Editing a minibinder against a Chitinophaga 4'-phosphopantetheinyl transferase superfamily protein

Target, possibly one domain of the full protein: MIGNDIVDLDLAAQESHWQRPGYLDKIFTTQEQSMIANAENSTLMVWLLWSRKEAVYKIINRLSRIRTYAPLKYQCSEENFVTYEGTLYPFKTYQTGNCIHTIAVERSELFDTLEVYTGQREQWNISKDEYGIPFLEGKPVSVSHHGRYAAMIVYNDNNPGNSLIS

Starting binder, 76 residues: QELKEYDFIAIVDDADGNEIALFATFIVPADVSLEEVAEQFLAYVREEVGDDISDDDMLFFVREDDDGSWRPLYFN

Predicted structure:
């Protein structure tokens, strides 16, 4: 299973007042808040950490059908993985201009099977199975959009990691 | 008539300092604005937790479609 989250940094700055008192405590652990405070660009660090939590949330939602989002349970560090309930979920984050895109996977081997498409969300004729998992032309996909940006990830469902879905 | 689905979460610190989460799904006509739907969700939250909880003790998120990403909401 994979998940992705794309962030339009300009729109995110308009939508979020993360410096408001109490905000960081509800979303970020003490270690993550330390990373934000120590970063050369604190605003960018906020959205990097957010996108990583969201990408892994998408994996967990699809595996377990957990619909509620508890950001503190998705714990980021200086490492290239997110920890959720003791399990490590590898990620990669890409930045192009004012866009960041995070891709998270159940296992690092899945990164070699991915095809990444960018464009507009409306261009993809996505169908969903009886469990709500999105498909394009019979292939499982992960889609994210925010502001001016959208990305769709196509991956091989014959991978043993994908077979862990019950 | 085209419909849109919105999912909402509110994370609220109650008077005792306990964190509670409220979740709701709204299916509305596509011409209903996010602001209108979000105000309905806020009214639901206030009905559940009361009007005396400070805005600083509440955090709101919205998701479009069940495959979307959560994004923060702010009420003025």
């Amino acid at each position: 299973m994979i998940g992705n989250d794309i962030v339009d940094l300009d729109l995110a700055a308009q939508e979020s007042h993360w410096q408001r008192p109490g905000y960081l405590d509800k979303i970020f652990t003490t270690q993550e808040q330390s990373m934000i405070a120590n970063a050369e660009n604190s605003t960018l660090m906020v959205w990097l950490l957010w996108s990583r939590k969201e990408a892994v949330y998408k994996i967990i939602n699809r595996l377990s059908r957990i619909r509620t989002y508890a950001p503190l349970k998705y714990q980021c560090s200086e490492e290239n993985f997110v920890t959720y309930e003791g399990t490590l979920y590898p990620f990669k984050t890409y930045q192009t201009g004012n866009c960041i895109h995070t891709i998270a996977v159940e296992r690092s081997e899945l990164f070699d099977t991915l095809e990444v498409y960018t464009g507009q969300r409306e261009q993809w004729n996505i169908s969903k199975d009886e469990y709500g998992i999105p498909f394009l032309e019979g292939k499982p996909v992960s889609v994210s959009h925010h502001g001016r940006y959208a990305a769709m990830i196509v991956y091989n469902d014959n991978n043993p990691g994908n077979s862990l879905i019950s | 008539q085209e419909l849109k689905e919105y999912d909402f979460i509110a994370i609220v610190d109650d008077a005792d300092g306990n964190e509670i989460a409220l979740f709701a799904t709204f299916i509305v006509p596509a011409d209903v604005s996010l602001e209108e739907v979000a105000e309905q969700f806020l009214a639901y939250v206030r009905e559940e937790v009361g009007d005396d909880i400070s805005d600083d003790d509440m955090l709101f998120f919205v998701r479009e479609d069940d495959d979307g990403s959560w994004r923060p909401l702010y009420f003025n």

The site combines aromatic target residues, including Y23, W50 and Y57, with basic ones, including R20, K26 and R67. The binder meets them with its strands and loops. All structures and binding outcomes here come from computation, and none is measured in the laboratory. Each round edits the template, meaning the best design so far. Residues belong to the binder unless marked as the target's.

1. Q: D13, on the first strand, forms a salt bridge with target K26. What does D13L do?
A: Computed binding stays about level, and the template stands. Leucine finds no lasting partner, while A21 gains contact with target T68. This salt bridge appears dispensable.

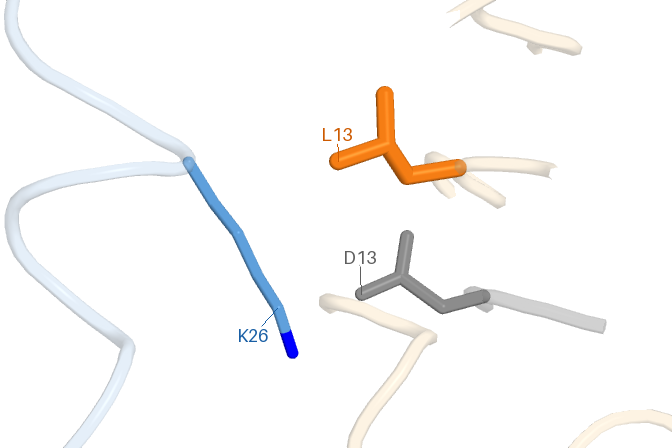
D13L beside target K26, with the old side chain gray, the new one orange and the target blue. Throughout, dashed lines are the polar contacts of just the one model drawn; the text goes by what most predictions agree on, which may be fewer bonds.

2. Q: E64, on the third strand, grazes target H145, and loop residue D66 pairs with target K128. What follows from E64Y with D66R?
A: The pair leaves computed binding essentially unchanged and is dropped. Y64 has no stable contact, and R66 sits near the likewise positive target R67. New contacts, D65 with target R121 and R71 with target H146, may offset the lost salt bridge.

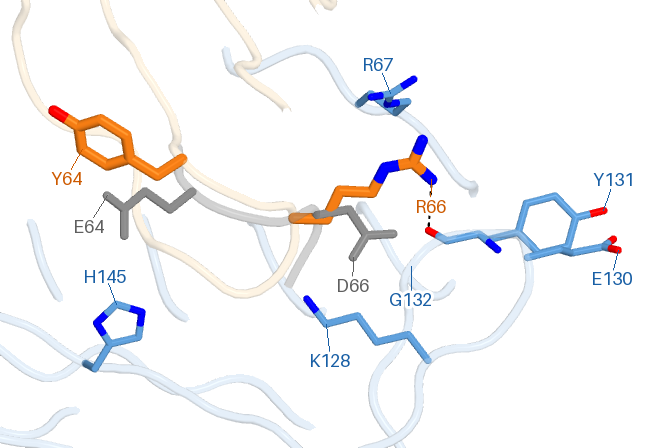
E64Y and D66R with target R67, K128 and H145.

3. Q: Loop residue D56 makes a salt bridge to target R20 and a backbone hydrogen bond to target K26. How does D56S fare?
A: Little changes in computed binding, so D56 stays. Serine only brushes target P21, G22 and K26, but gains at D67 and R71 may compensate.

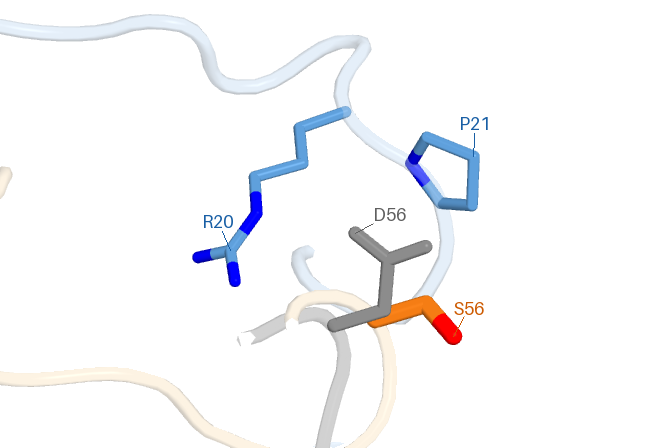
D56S near target R20 and P21.

4. Q: L59, on the third strand, rests against target Y23, K26 and I27, and loop residue P72 against target W50. What happens with L59V plus P72W?
A: Computed binding goes up sharply, and both edits enter the template. V59 still meets target Y23 and K26, while W72 reaches target S16, W18, Y23, I27, F28, W47 and W50. Filling this largely aromatic pocket is a plausible cause, though neither edit is tested alone.

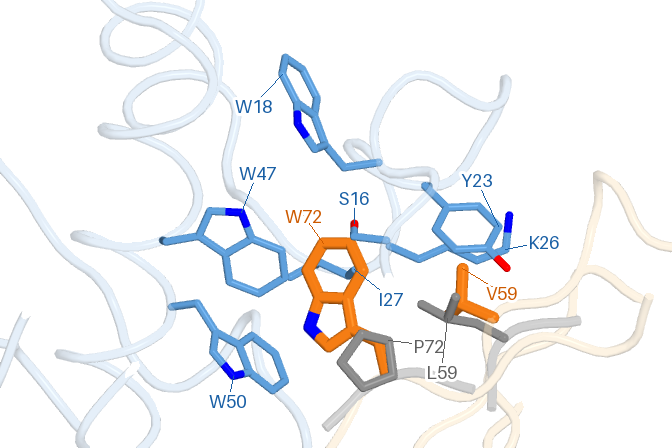
L59V and P72W among target W18, Y23, K26, W47 and W50.

5. Q: Loop residue G68 lightly touches target E54, Y57 and K58. What is the effect of G68L?
A: Computed binding holds steady, and glycine is retained. Leucine leans on target K58, a gain perhaps cancelled as R63 loses its packing against target Y57 and D66 its backbone hydrogen bond to target K128.

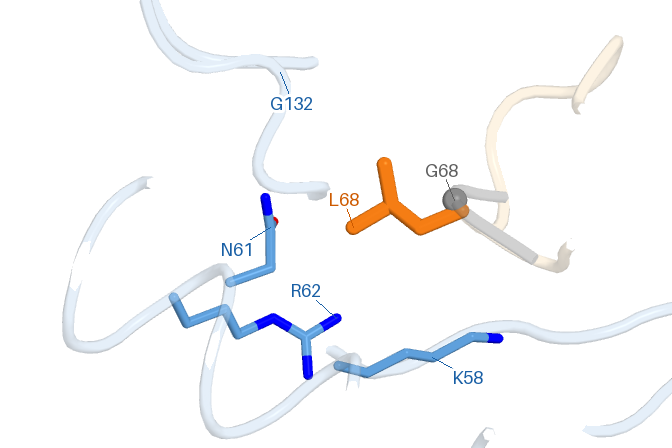
G68L near target K58 and N61.

6. Q: W72 occupies the pocket lined by target W18, Y23, W47 and W50. What does W72H do?
A: It is predicted to strengthen binding and is carried forward. Histidine still contacts target W47 and W50 and adds hydrogen bonds to target S16 and Y23. R71 gains a bond to the backbone of target I6, although Y74 loses contacts. A ring that satisfies polar groups seems to suit this pocket better than bulk alone.

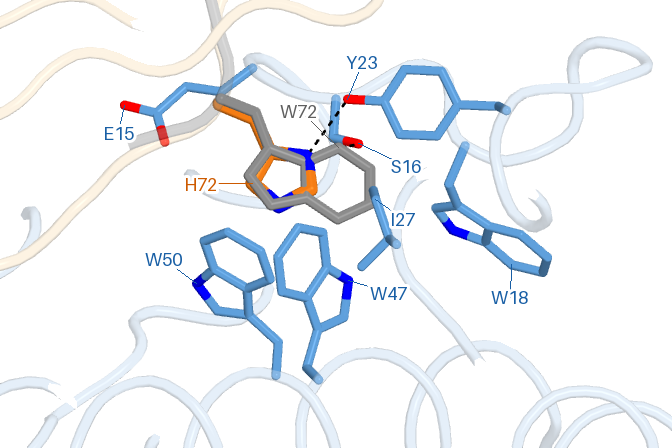
W72H with target S16, Y23, W47 and W50.

7. Q: G68 still skims target E54, Y57 and K58. What about G68P?
A: Computed binding goes down steeply, and the edit is discarded. Proline touches target K58, but D67 loses its backbone hydrogen bond to that residue. Since leucine is tolerated in the earlier template, proline's constrained backbone is the likelier problem than size.

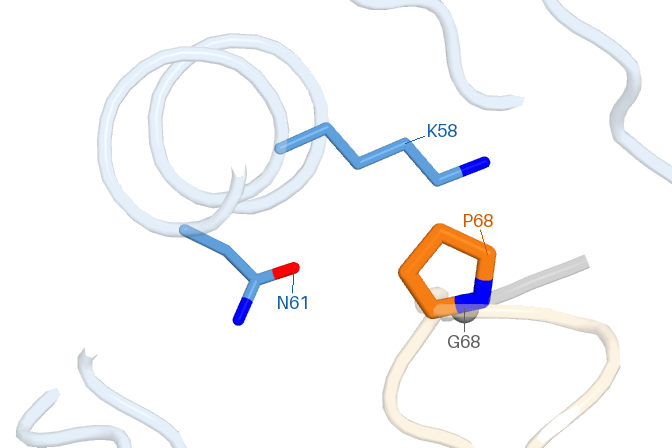
G68P beside target K58 and N61.

8. Q: Loop residue D67 lies against target S144 and H145, bonding to the latter's backbone and, through its own backbone, to target K58. How does D67A fare?
A: It is predicted to weaken binding greatly, so D67 remains. Alanine touches target V143 and bonds backbone to backbone with target H145. Aspartate's polar contacts probably help seat the loop.

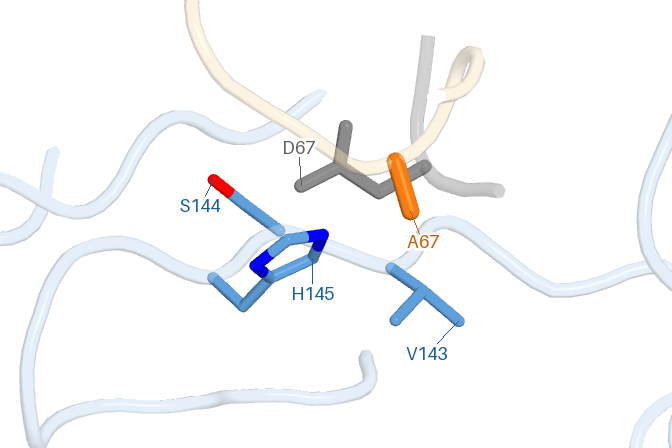
D67A with target V143, S144 and H145.

9. Q: R63, on the third strand, lies against target Y57, hydrogen-bonds to target N61 and sits near the positive target R67. What follows from R63E?
A: Computed binding goes far down, and the template keeps R63. Glutamate forms a salt bridge with target R67 but lacks arginine's other contacts, and I9 and F23 lose some packing. Those interactions apparently outweigh the charge match.

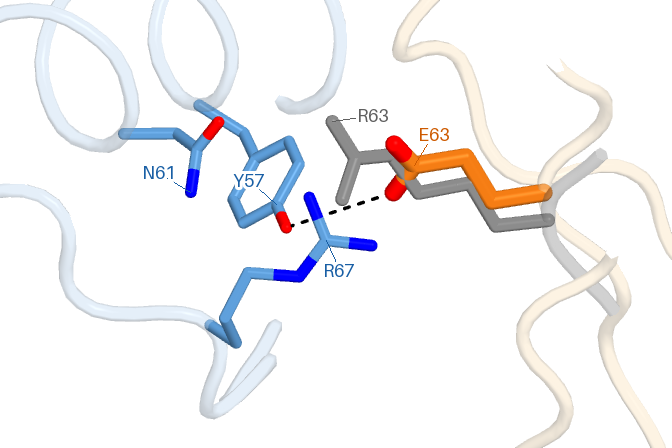
R63E among target Y57, N61 and R67.

10. Q: F23, on the second strand, presses against target R67 and T68. What happens with F23R?
A: The edit is predicted to weaken binding severely and is not kept. The binder cannot be placed reliably, so no new contacts can be read. Repulsion from target R67 is only a possibility.

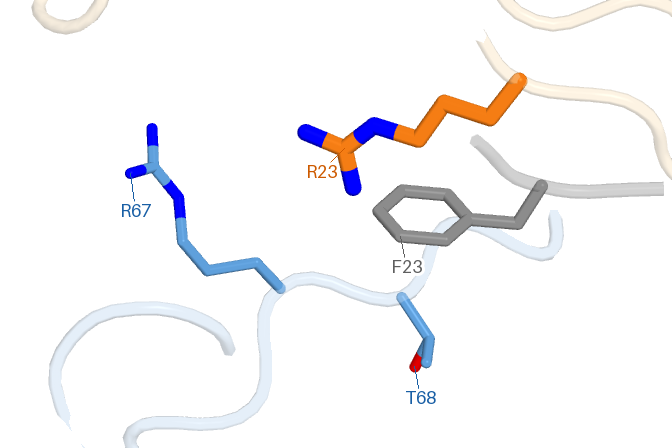
F23R with target R67 and T68.

11. Q: E5, on the first strand, pairs with target R67. Loop residue W70 nestles against target E54, Y57 and Y69, with hydrogen bonds to target E54 and Y57. What do E5F and W70V do together?
A: Computed binding goes down heavily, and neither is adopted. The binder shifts, with F5 against target R67, Y131 and G132, and V70 bonding backbone to backbone with target H145. Losing the large ring, the salt bridge or both could be responsible.

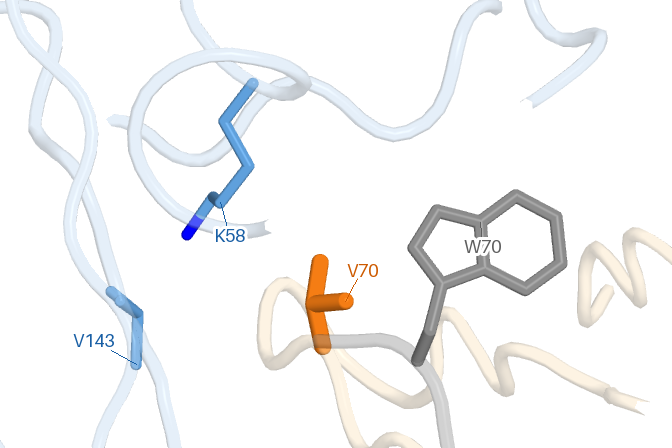
W70V near target K58 and V143, with the old binder laid onto the new pose.

12. Q: Loop residue Y74 now rests only on target H17. What is the effect of Y74R?
A: Computed binding goes up, and R74 joins the template. Arginine lies along target E15 and H17, hydrogen-bonding to the latter and to the backbone of target Q14. Its reach and hydrogen-bond donors likely suit this polar stretch.

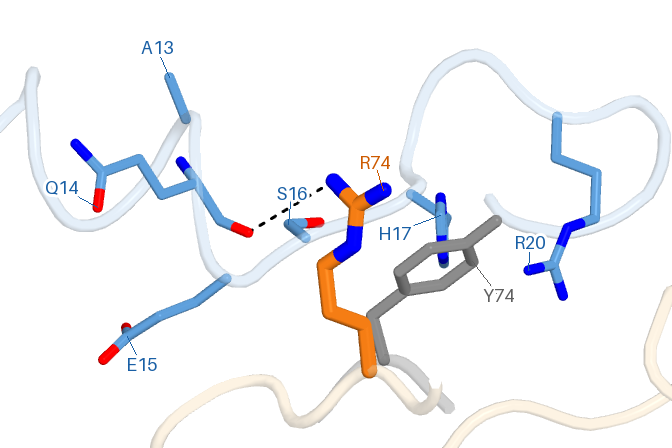
Y74R beside target Q14, E15 and H17.

13. Q: E48, on the helix, has no lasting target contact, while F61, on the third strand, meets target I27 and W50. How does E48Q with F61I fare?
A: Computed binding is much the same, leaving the template as it is. Q48 remains unengaged, and I61 contacts target W50 and Y69, suggesting that another hydrophobic side chain can serve here.

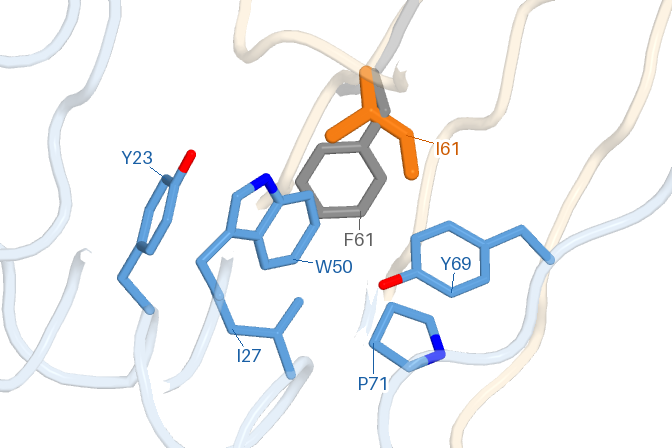
F61I with target I27, W50 and Y69.

14. Q: Loop residue D65 hydrogen-bonds through its backbone to target K128. What does D65E do?
A: It makes no clear difference to computed binding and is set aside. Glutamate keeps the same bond, which presumably depends little on side-chain length.

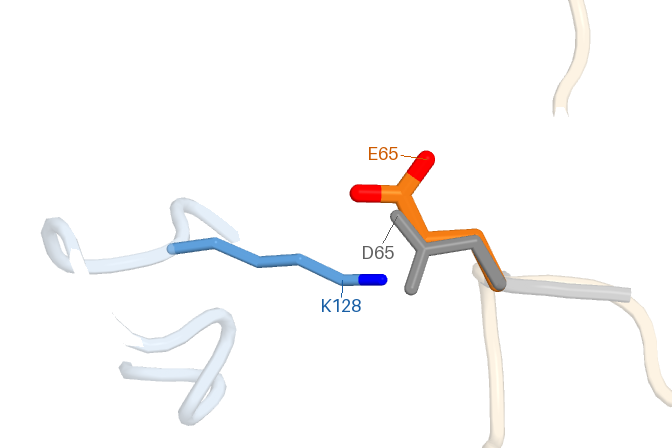
D65E beside target K128.

15. Q: On the first strand, D7 forms a salt bridge with target R67, and I11 leans on target K26. What follows from D7N with I11T?
A: Together they are predicted to weaken binding markedly, and the template stands. The binder changes position, N7 has no steady partner, and T11 merely grazes target Y69. E5 also loses its salt bridge to target R67. Lost charge and lost hydrophobic contact are both plausible causes.

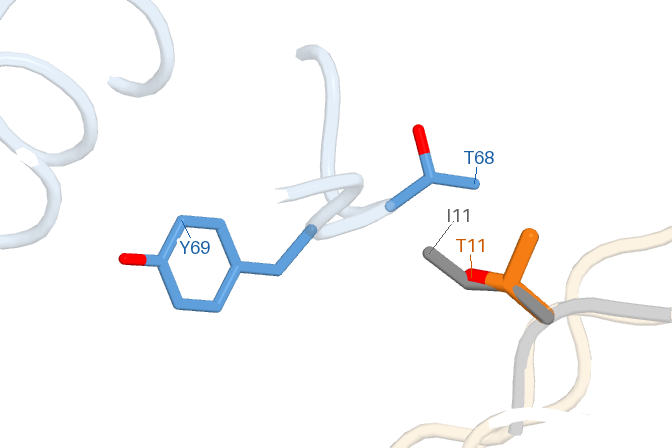
I11T near target T68 and Y69, with the old binder laid onto the new pose.

16. Q: Loop residue R71 pairs with target D5, touches target H146, and hydrogen-bonds to target S144 and the backbones of target I6 and H145. What happens with R71I?
A: Computed binding goes down by a wide margin, so R71 stays. Isoleucine touches only target E15, and E5 and D7 lose their salt bridges to target R67. A nonpolar side chain probably cannot replace arginine's polar network.

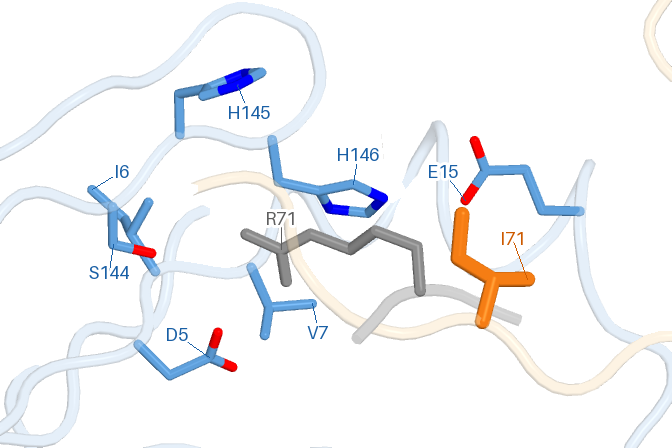
R71I among target D5, I6, E15, S144, H145 and H146.

The best design comes from round 12 and carries L59V, H72 in place of proline, and Y74R. Its computed binding is far above that of the start, and its interface is predicted with confidence.

Final binder: QELKEYDFIAIVDDADGNEIALFATFIVPADVSLEEVAEQFLAYVREEVGDDISDDDMVFFVREDDDGSWRHLRFN

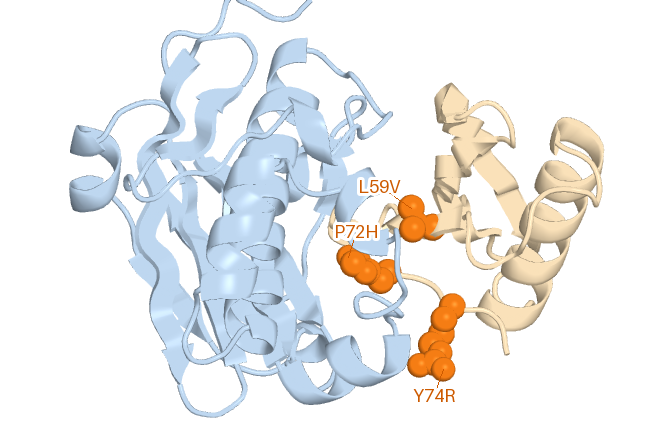
The final complex, with the target pale blue, the binder pale orange and side chains that differ from the start as orange spheres.

The predictions favor a binder anchored by its late loop: aspartate at 67 beside target H145, arginine at 71 facing target D5, a hydrogen-bonding ring such as histidine at 72 in the aromatic pocket, and arginine at 74 beside target H17. On the strands, they favor phenylalanine at 23 against target R67 and arginine at 63 against target Y57. Paired edits suggest, less certainly, keeping tryptophan at 70, acids at 5 and 7, and hydrophobic residues at 11, 59 and 61. Positions 13, 48, 56 and 64 to 66 tolerate the edits tried. The predictions argue against proline at 68, arginine at 23, an acid at 63, and nonpolar replacements at 67 or 71.